Q: The target is a DUF5069 domain-containing protein from the Terrabacteria group.

Target sequence: MSPENNSSSEEEFQPRPRDLVIGGIPWIARMSDKARAKANGSIGEYIYPCPVDRRVLAELGISAEEFLAMSVQVETDAALVEQVRERRQNPPEAVDA

Starting nanobody, numbered sequentially: QVQLQESGGGLVQAGGSLRLSCAASGTISVILRSGWYRQAPGKERELVAGINFFGRTNYADSVKGRFTISRDNAKNTVYLQMNSLKPEDTAVYYCAVEAIGPGPDAPLSDYWGQGTQVTVSS

Predicted complex (target, then binder):
């Protein structure tokens, strides 16, 4: 049996807009919404990592798995931005080499 | 639609300097990378310098230490500072961006400027 309206009362996942910038960093607001939705099983028909996500992650130097973990760990966009910036300043390369 | 306008080219003597500018305008969702390419007569176009949205840069070996790419996000402008110019730097220089254009399903695409001539005389 369908609800009153098959689409009216269902809260479908919707990530934030493609052009939203947080902390001067494009896409990561939207990408973090998808990463959290993937982690909790609510992502629906969206894909994480999608082709654009993969390109953004490559430019950030952060794996999809790492970014998902960051997204789940933090509670605010400001904290996410801080973690992304910290990763950039401290790349995974060994400093003793 | 992304539109790119280059400026700053011209004629300069060897050892001199030029600064190229590329202003991006139009409807843009995301710019992932911006860059400068060049093409001399009879040669293939080559990457000169690139910069991504996060500030990471890369350079062709032939220009390392002489050229510097930078950006001004407030002006949507990318610069190429070219120092210690040599005759072999003579080429048409093109600005290019890798970006998501307008529209809800727009693919990641490359956009190019019309080019600006740089001529280095000996």
């Amino acid at each position: 049996m369908s609800p009153e309206n098959n689409s009216s009362s269902e809260e479908e996942f919707q990530p934030r807009p493609r052009d939203l910038v947080i902390g001067g960093i494009p896409w990561i607001a939207r990408m973090s919404d998808k990463a959290r939705a993937k982690a909790n099983g609510s992502i629906g028909e969206y894909i994480y990592p999608c082709p654009v996500d993969r390109r953004v992650l490559a430019e950030l130097g952060i794996s999809a798995e790492e970014f998902l973990a960051m997204s789940v760990q933090v509670e605010t966009d400001a904290a996410l931005v801080e973690q992304v910036r910290e990763r950039r300043q401290n790349p995974p390369e060994a400093v003793d080499a | 639609q992304v539109q790119l306008q280059e400026s700053g080219g011209g004629l300069v003597q060897a050892g001199g300097s030029l600064r190229l500018s590329c202003a991006a305008s139009g409807t843009i969702s995301v710019i992932l990378r911006s860059g400068w390419y060049r093409q001399a007569p009879g040669k293939e176009r080559e990457l000169v310098a690139g910069i991504n949205f996060f500030g990471r840069t890369n350079y062709a070996d032939s220009v390392k230490g002489r050229f510097t790419i930078s950006r001004d996000n407030a002006k949507n402008t990318v610069y190429l500072q070219m120092n210690s110019l040599k005759p072999e730097d003579t080429a048409v220089y093109y600005c290019a961006v890798e970006a998501i254009g307008p529209g809800p399903d727009a693919p990641l695409s490359d956009y190019w400027g019309q080019g600006t001539q740089v001529t280095v005389s000996s």

A: All structures and binding outcomes here are computed predictions, not assay measurements.

Q: True or false: F54S+R56K in the binder's CDR2 would boost predicted affinity.

A: False; it goes down, and the starting design stays. Binder F54 lies against target I25, L60, V84 and R88, and binder R56 against R88. The variant has no reliable placement, though serine plausibly leaves that largely hydrophobic patch uncovered.

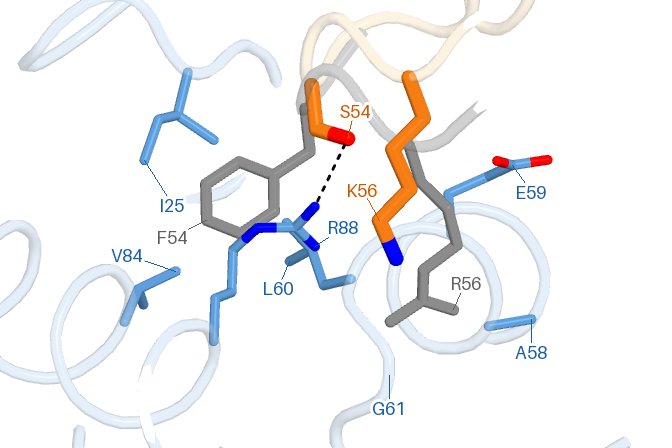
F54S+R56K near target I25, L60, V84 and R88, with old side chains gray, new ones orange and target residues blue. Each close-up shows one of several predicted models, with close polar atoms joined by dashes; the description keeps to bonds found in a majority of the models.

Q: Does S29A+F54L weaken or strengthen the predicted association?

A: It strengthens it, and both changes are kept. CDR1 position 29 only grazes target R18 and D19 either way. Leucine keeps target L60 and R88 but gives up I25 and V84, so the contacts don't explain the gain.

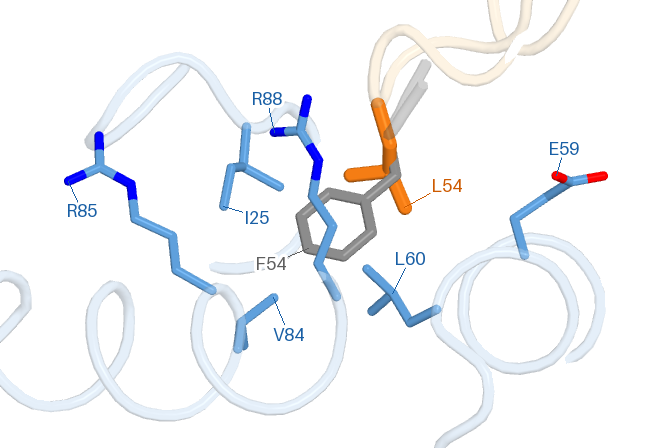
F54L near target I25, L60, V84 and R88.

Q: Does modelled binding get worse or better with V30W in CDR1?

A: Better, most likely, and it carries forward. Valine touches target P26 and W27. Tryptophan keeps those, reaches V52 and V56, and hydrogen-bonds to the target's R18 backbone. A large ring with a hydrogen-bond donor seems to suit this hydrophobic site.

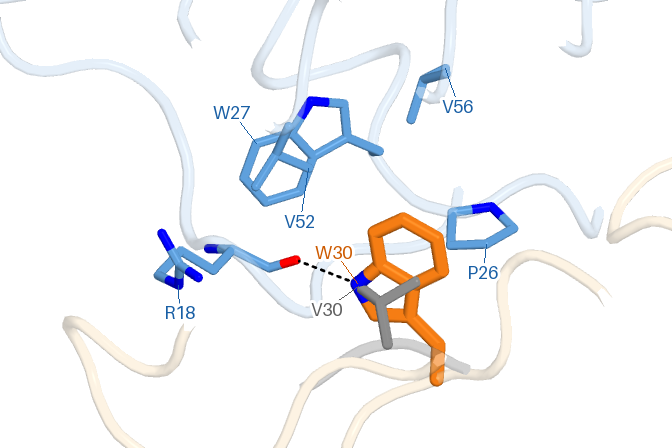
V30W among target R18, P26, W27, V52 and V56.

Q: Does P102L in CDR3 show enhanced predicted affinity over the best design so far?

A: Yes, enhanced, so it stays. Proline makes no lasting contact, whereas leucine rests against target D19, and binder A29 settles onto target R18 and D19. Covering this target loop may outweigh some packing lost at binder W30 and L32.

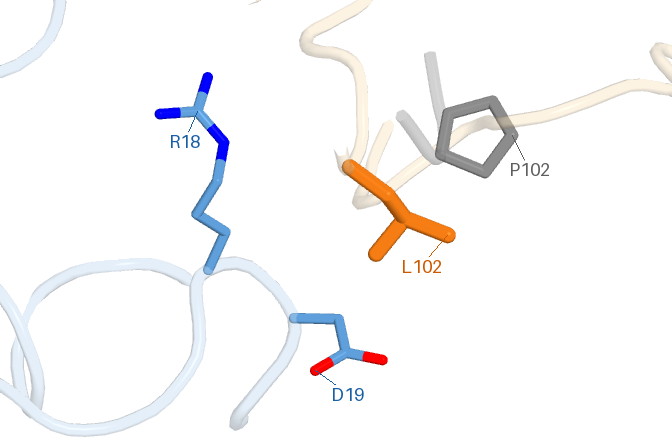
P102L beside target R18 and D19.

Q: How does F53Y+S109G affect the computed favourability of binding?

A: It falls sharply, and the pair is dropped. In CDR2, F53 sits on target P26, V56 and E59; tyrosine loses V56, perhaps because its hydroxyl fits poorly there. CDR3 position 109 has no stable contact either way, but binder G101 loses its backbone hydrogen bond to target R18.

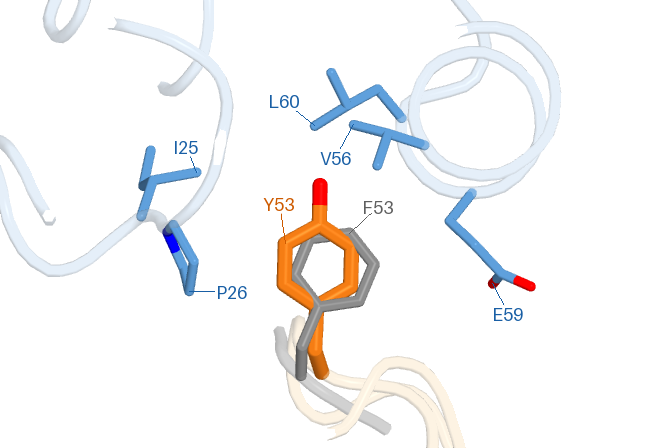
F53Y near target P26, V56 and E59.

Q: True or false: W30F+F53V would raise predicted affinity.

A: False; it drops steeply, and neither is kept. F30 preserves tryptophan's packing but cannot donate its hydrogen bond to the target's R18 backbone. V53 holds only target P26, losing V56 and E59. Binder G101 again loses its bond to R18. Either change could be responsible.

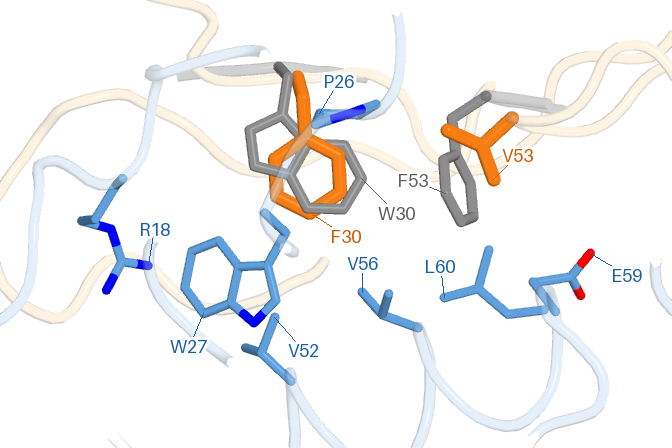
W30F+F53V near target R18, P26, W27, V56 and E59.

Q: Is A106S+L108I in CDR3 expected to weaken or strengthen the association?

A: To strengthen it, and both carry forward. Serine keeps alanine's backbone hydrogen bond to target R18. Isoleucine keeps leucine's contact with target R55 and adds V52, which binder I100 releases. The branched side chain may fit better, though the changes aren't tested separately.

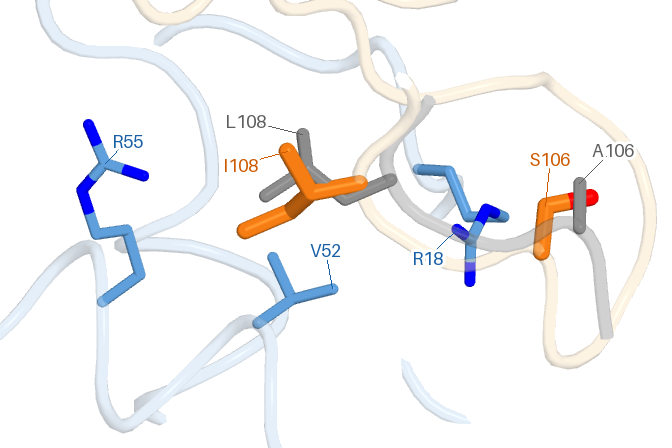
A106S+L108I beside target R18, V52 and R55.

Q: Is predicted binding worse or better with G103Y in CDR3?

A: Most likely neither, so glycine stays. Both residues hydrogen-bond to target R18 through their backbone, and the added ring finds nothing on the target to lean on.

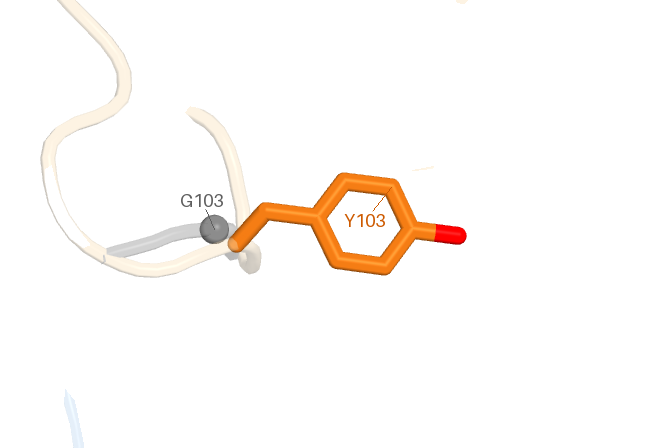
G103Y, with no target residue close enough to draw.

Q: Does L102M+G103N enhance modelled affinity over the best design so far?

A: No, it is comparable, and the pair is set aside. Methionine covers target D19 as leucine does. Binder positions 103 and 106 lose their backbone hydrogen bonds to target R18, which suggests some tolerance in this stretch.

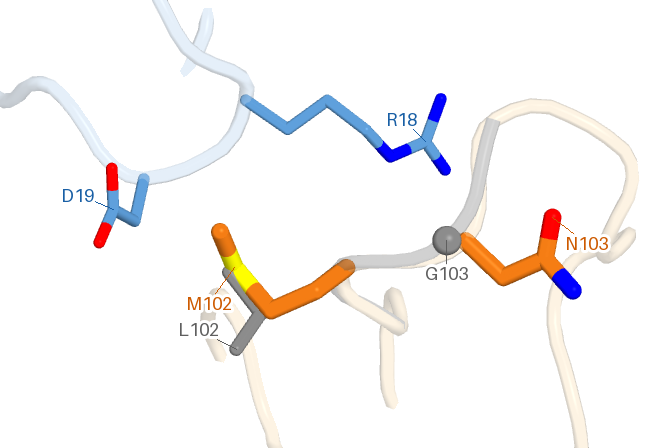
L102M+G103N beside target R18 and D19.

Q: What does L54Y do to the computed favourability of binding?

A: It goes down, so leucine stays. Tyrosine keeps leucine's contacts with target E59, L60 and R88 and adds a hydrogen bond to the E59 backbone, while binder A29 slips off target R18. The contacts don't clearly explain the decline.

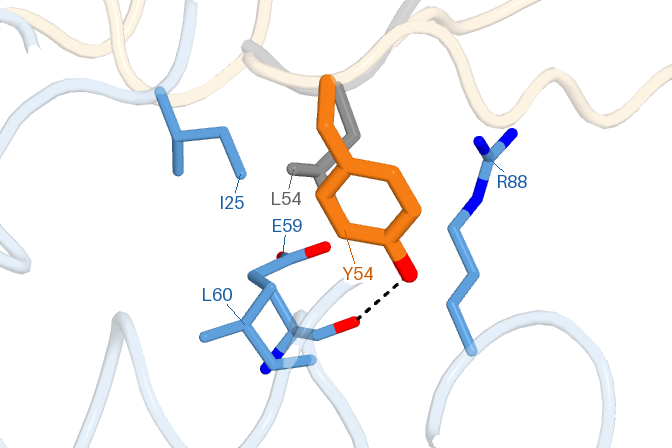
L54Y near target E59, L60 and R88.

Q: True or false: W30A+L54F would boost predicted affinity.

A: False; it falls a long way, and both are discarded. Alanine keeps only target P26, losing W27, V56 and the R18 hydrogen bond. F54 trades target E59 for I25, V84 and a backbone hydrogen bond to R88. The emptied tryptophan site is the likelier cause.

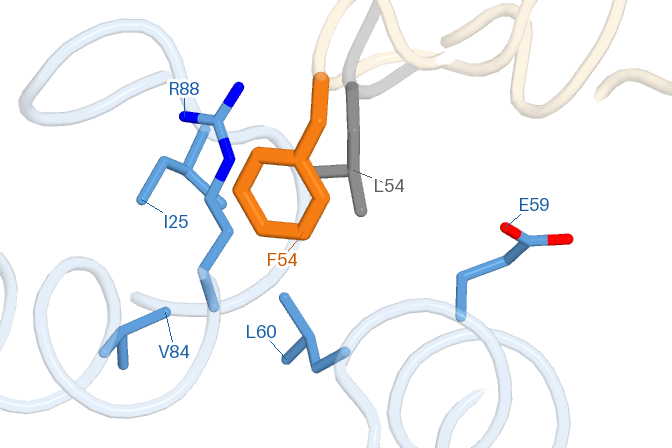
L54F near target I25, L60, V84 and R88.

Q: Does L32D in CDR1 weaken or strengthen the modelled association?

A: It weakens it, and is dropped. Leucine lies against target R55. Aspartate forms a salt bridge with R55 but sits near the negative target E59. Repulsion and lost hydrophobic packing probably outweigh the bridge.

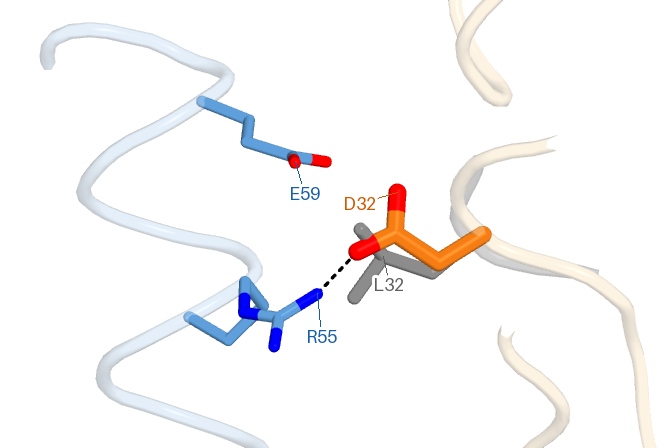
L32D beside target R55 and E59.

Q: Does predicted binding get worse or better with F53I+I108R?

A: Much worse, most likely, so neither stays. No dependable complex emerges, leaving the new contacts unknown. Isoleucine removes the ring that covers target P26, V56 and E59, while arginine puts positive charge where binder I108 meets target V52 and R55. Both could hurt.

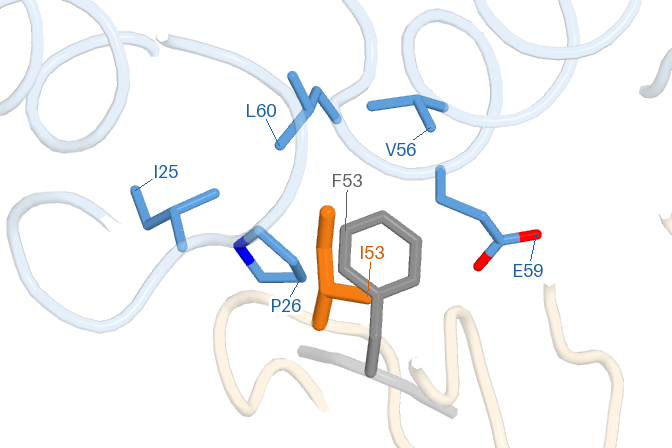
F53I near target P26, V56 and E59.

Q: Does L32F+I100V show enhanced predicted affinity over the best design so far?

A: Yes, and both are kept. Leucine touches only target R55, whereas phenylalanine spreads across R55, V56 and E59 on that helix. In CDR3, I100 merely brushes the target, while valine settles against its W27. Closer nonpolar packing at either site may help.

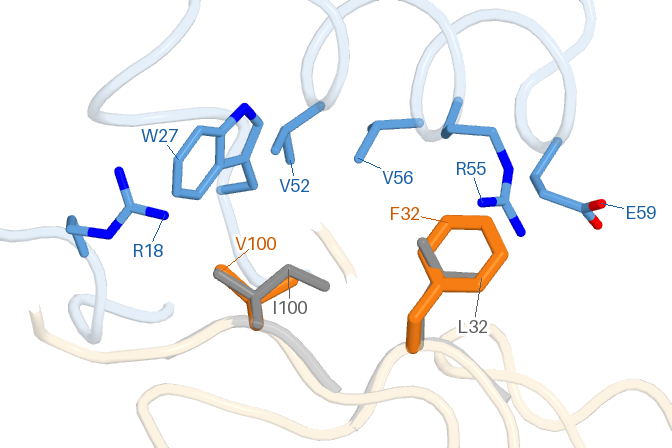
L32F+I100V near target W27, R55, V56 and E59.

Q: How does I108V affect the computed favourability of binding?

A: It is essentially unaffected, and isoleucine stays. Valine touches target V52 and R55 just as isoleucine does, so the smaller branched side chain appears sufficient.

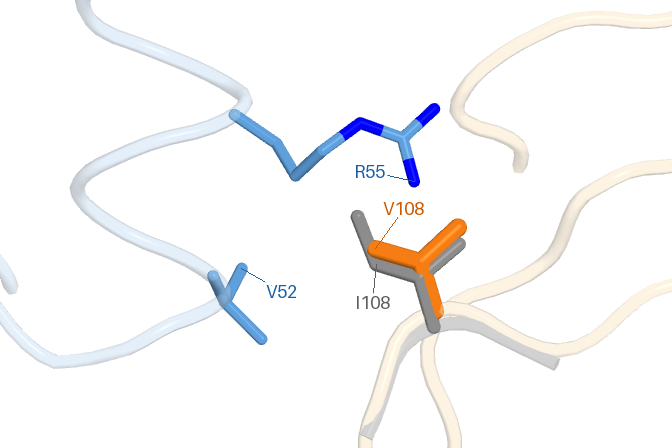
I108V beside target V52 and R55.

Q: True or false: L54F+S106Y would improve predicted affinity.

A: False; it goes down, and the pair is dropped. F54 keeps target E59, L60 and R88 and adds a backbone hydrogen bond to R88. Y106 loses serine's backbone bond to target R18 and hardly meets the surface. Its bulk may shift the loop, but neither change is isolated.

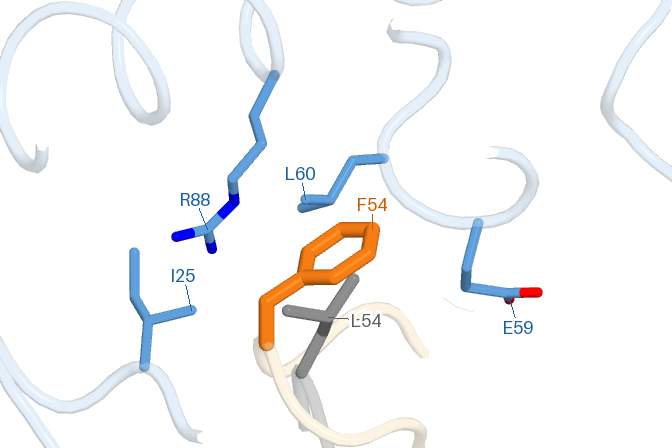
L54F near target E59, L60 and R88.

Q: Does S106N+I108Y weaken or strengthen the predicted association?

A: It weakens it, and neither is kept. Y108 retains target V52 and R55 and adds a hydrogen bond to R55. N106 loses steady contact, and binder positions 103 and 106 both release target R18. Those bonds also vanish harmlessly with L102M+G103N, so their loss is at most a partial explanation.

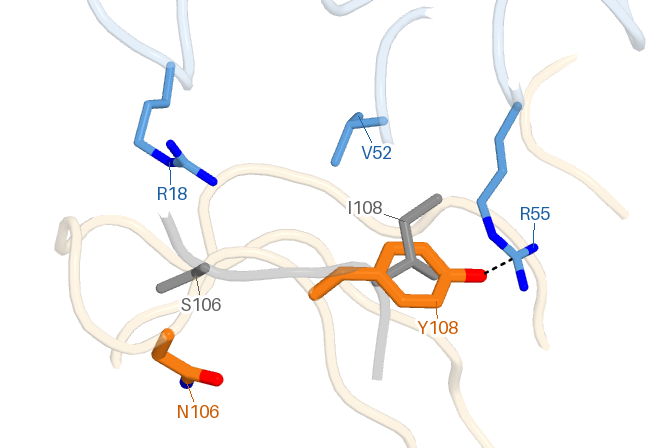
S106N+I108Y near target R18, V52 and R55.

Q: Which design is best overall?

A: The one combining S29A+V30W+L32F+F54L+I100V+P102L+A106S+L108I. It has a confidently modelled interface and is predicted to bind far better than the starting design.

Final sequence: QVQLQESGGGLVQAGGSLRLSCAASGTIAWIFRSGWYRQAPGKERELVAGINFLGRTNYADSVKGRFTISRDNAKNTVYLQMNSLKPEDTAVYYCAVEAVGLGPDSPISDYWGQGTQVTVSS

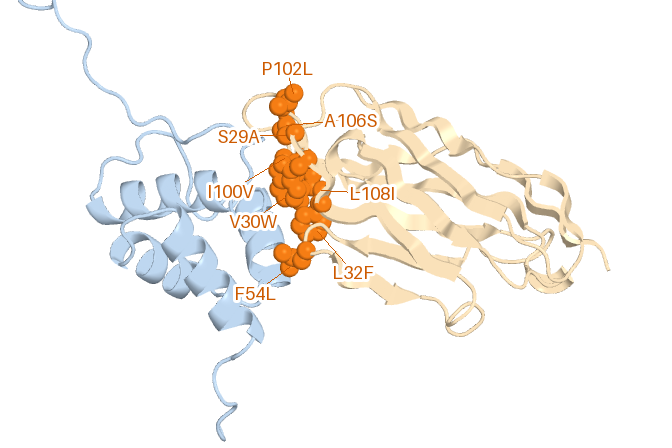
The final complex, with the target pale blue, the binder pale orange and changed side chains as orange spheres.

Q: What does this target want from a binder?

A: The predictions favor aromatic cover of the surface around target P26, W27 and V56: tryptophan at binder position 30, which also hydrogen-bonds to the target's R18 backbone, and phenylalanine at 32 and 53. They favor aliphatic side chains around that core, with binder L54 on target L60 and R88, V100 on W27, leucine or methionine at 102 on D19, and isoleucine or valine at 108 on V52 and R55.

Polar contacts complete the modelled interface. Binder R33 and N52 engage target E59, binder E98 pairs with target R55, and the CDR3 backbone holds target R18, with small residues faring best at binder position 106.

The predictions argue against aspartate at binder position 32 and tyrosine at 54, despite their added polar contacts. Replacing binder W30 or F53, or putting arginine or tyrosine at 108, also looks unfavourable, though that evidence comes only from paired changes.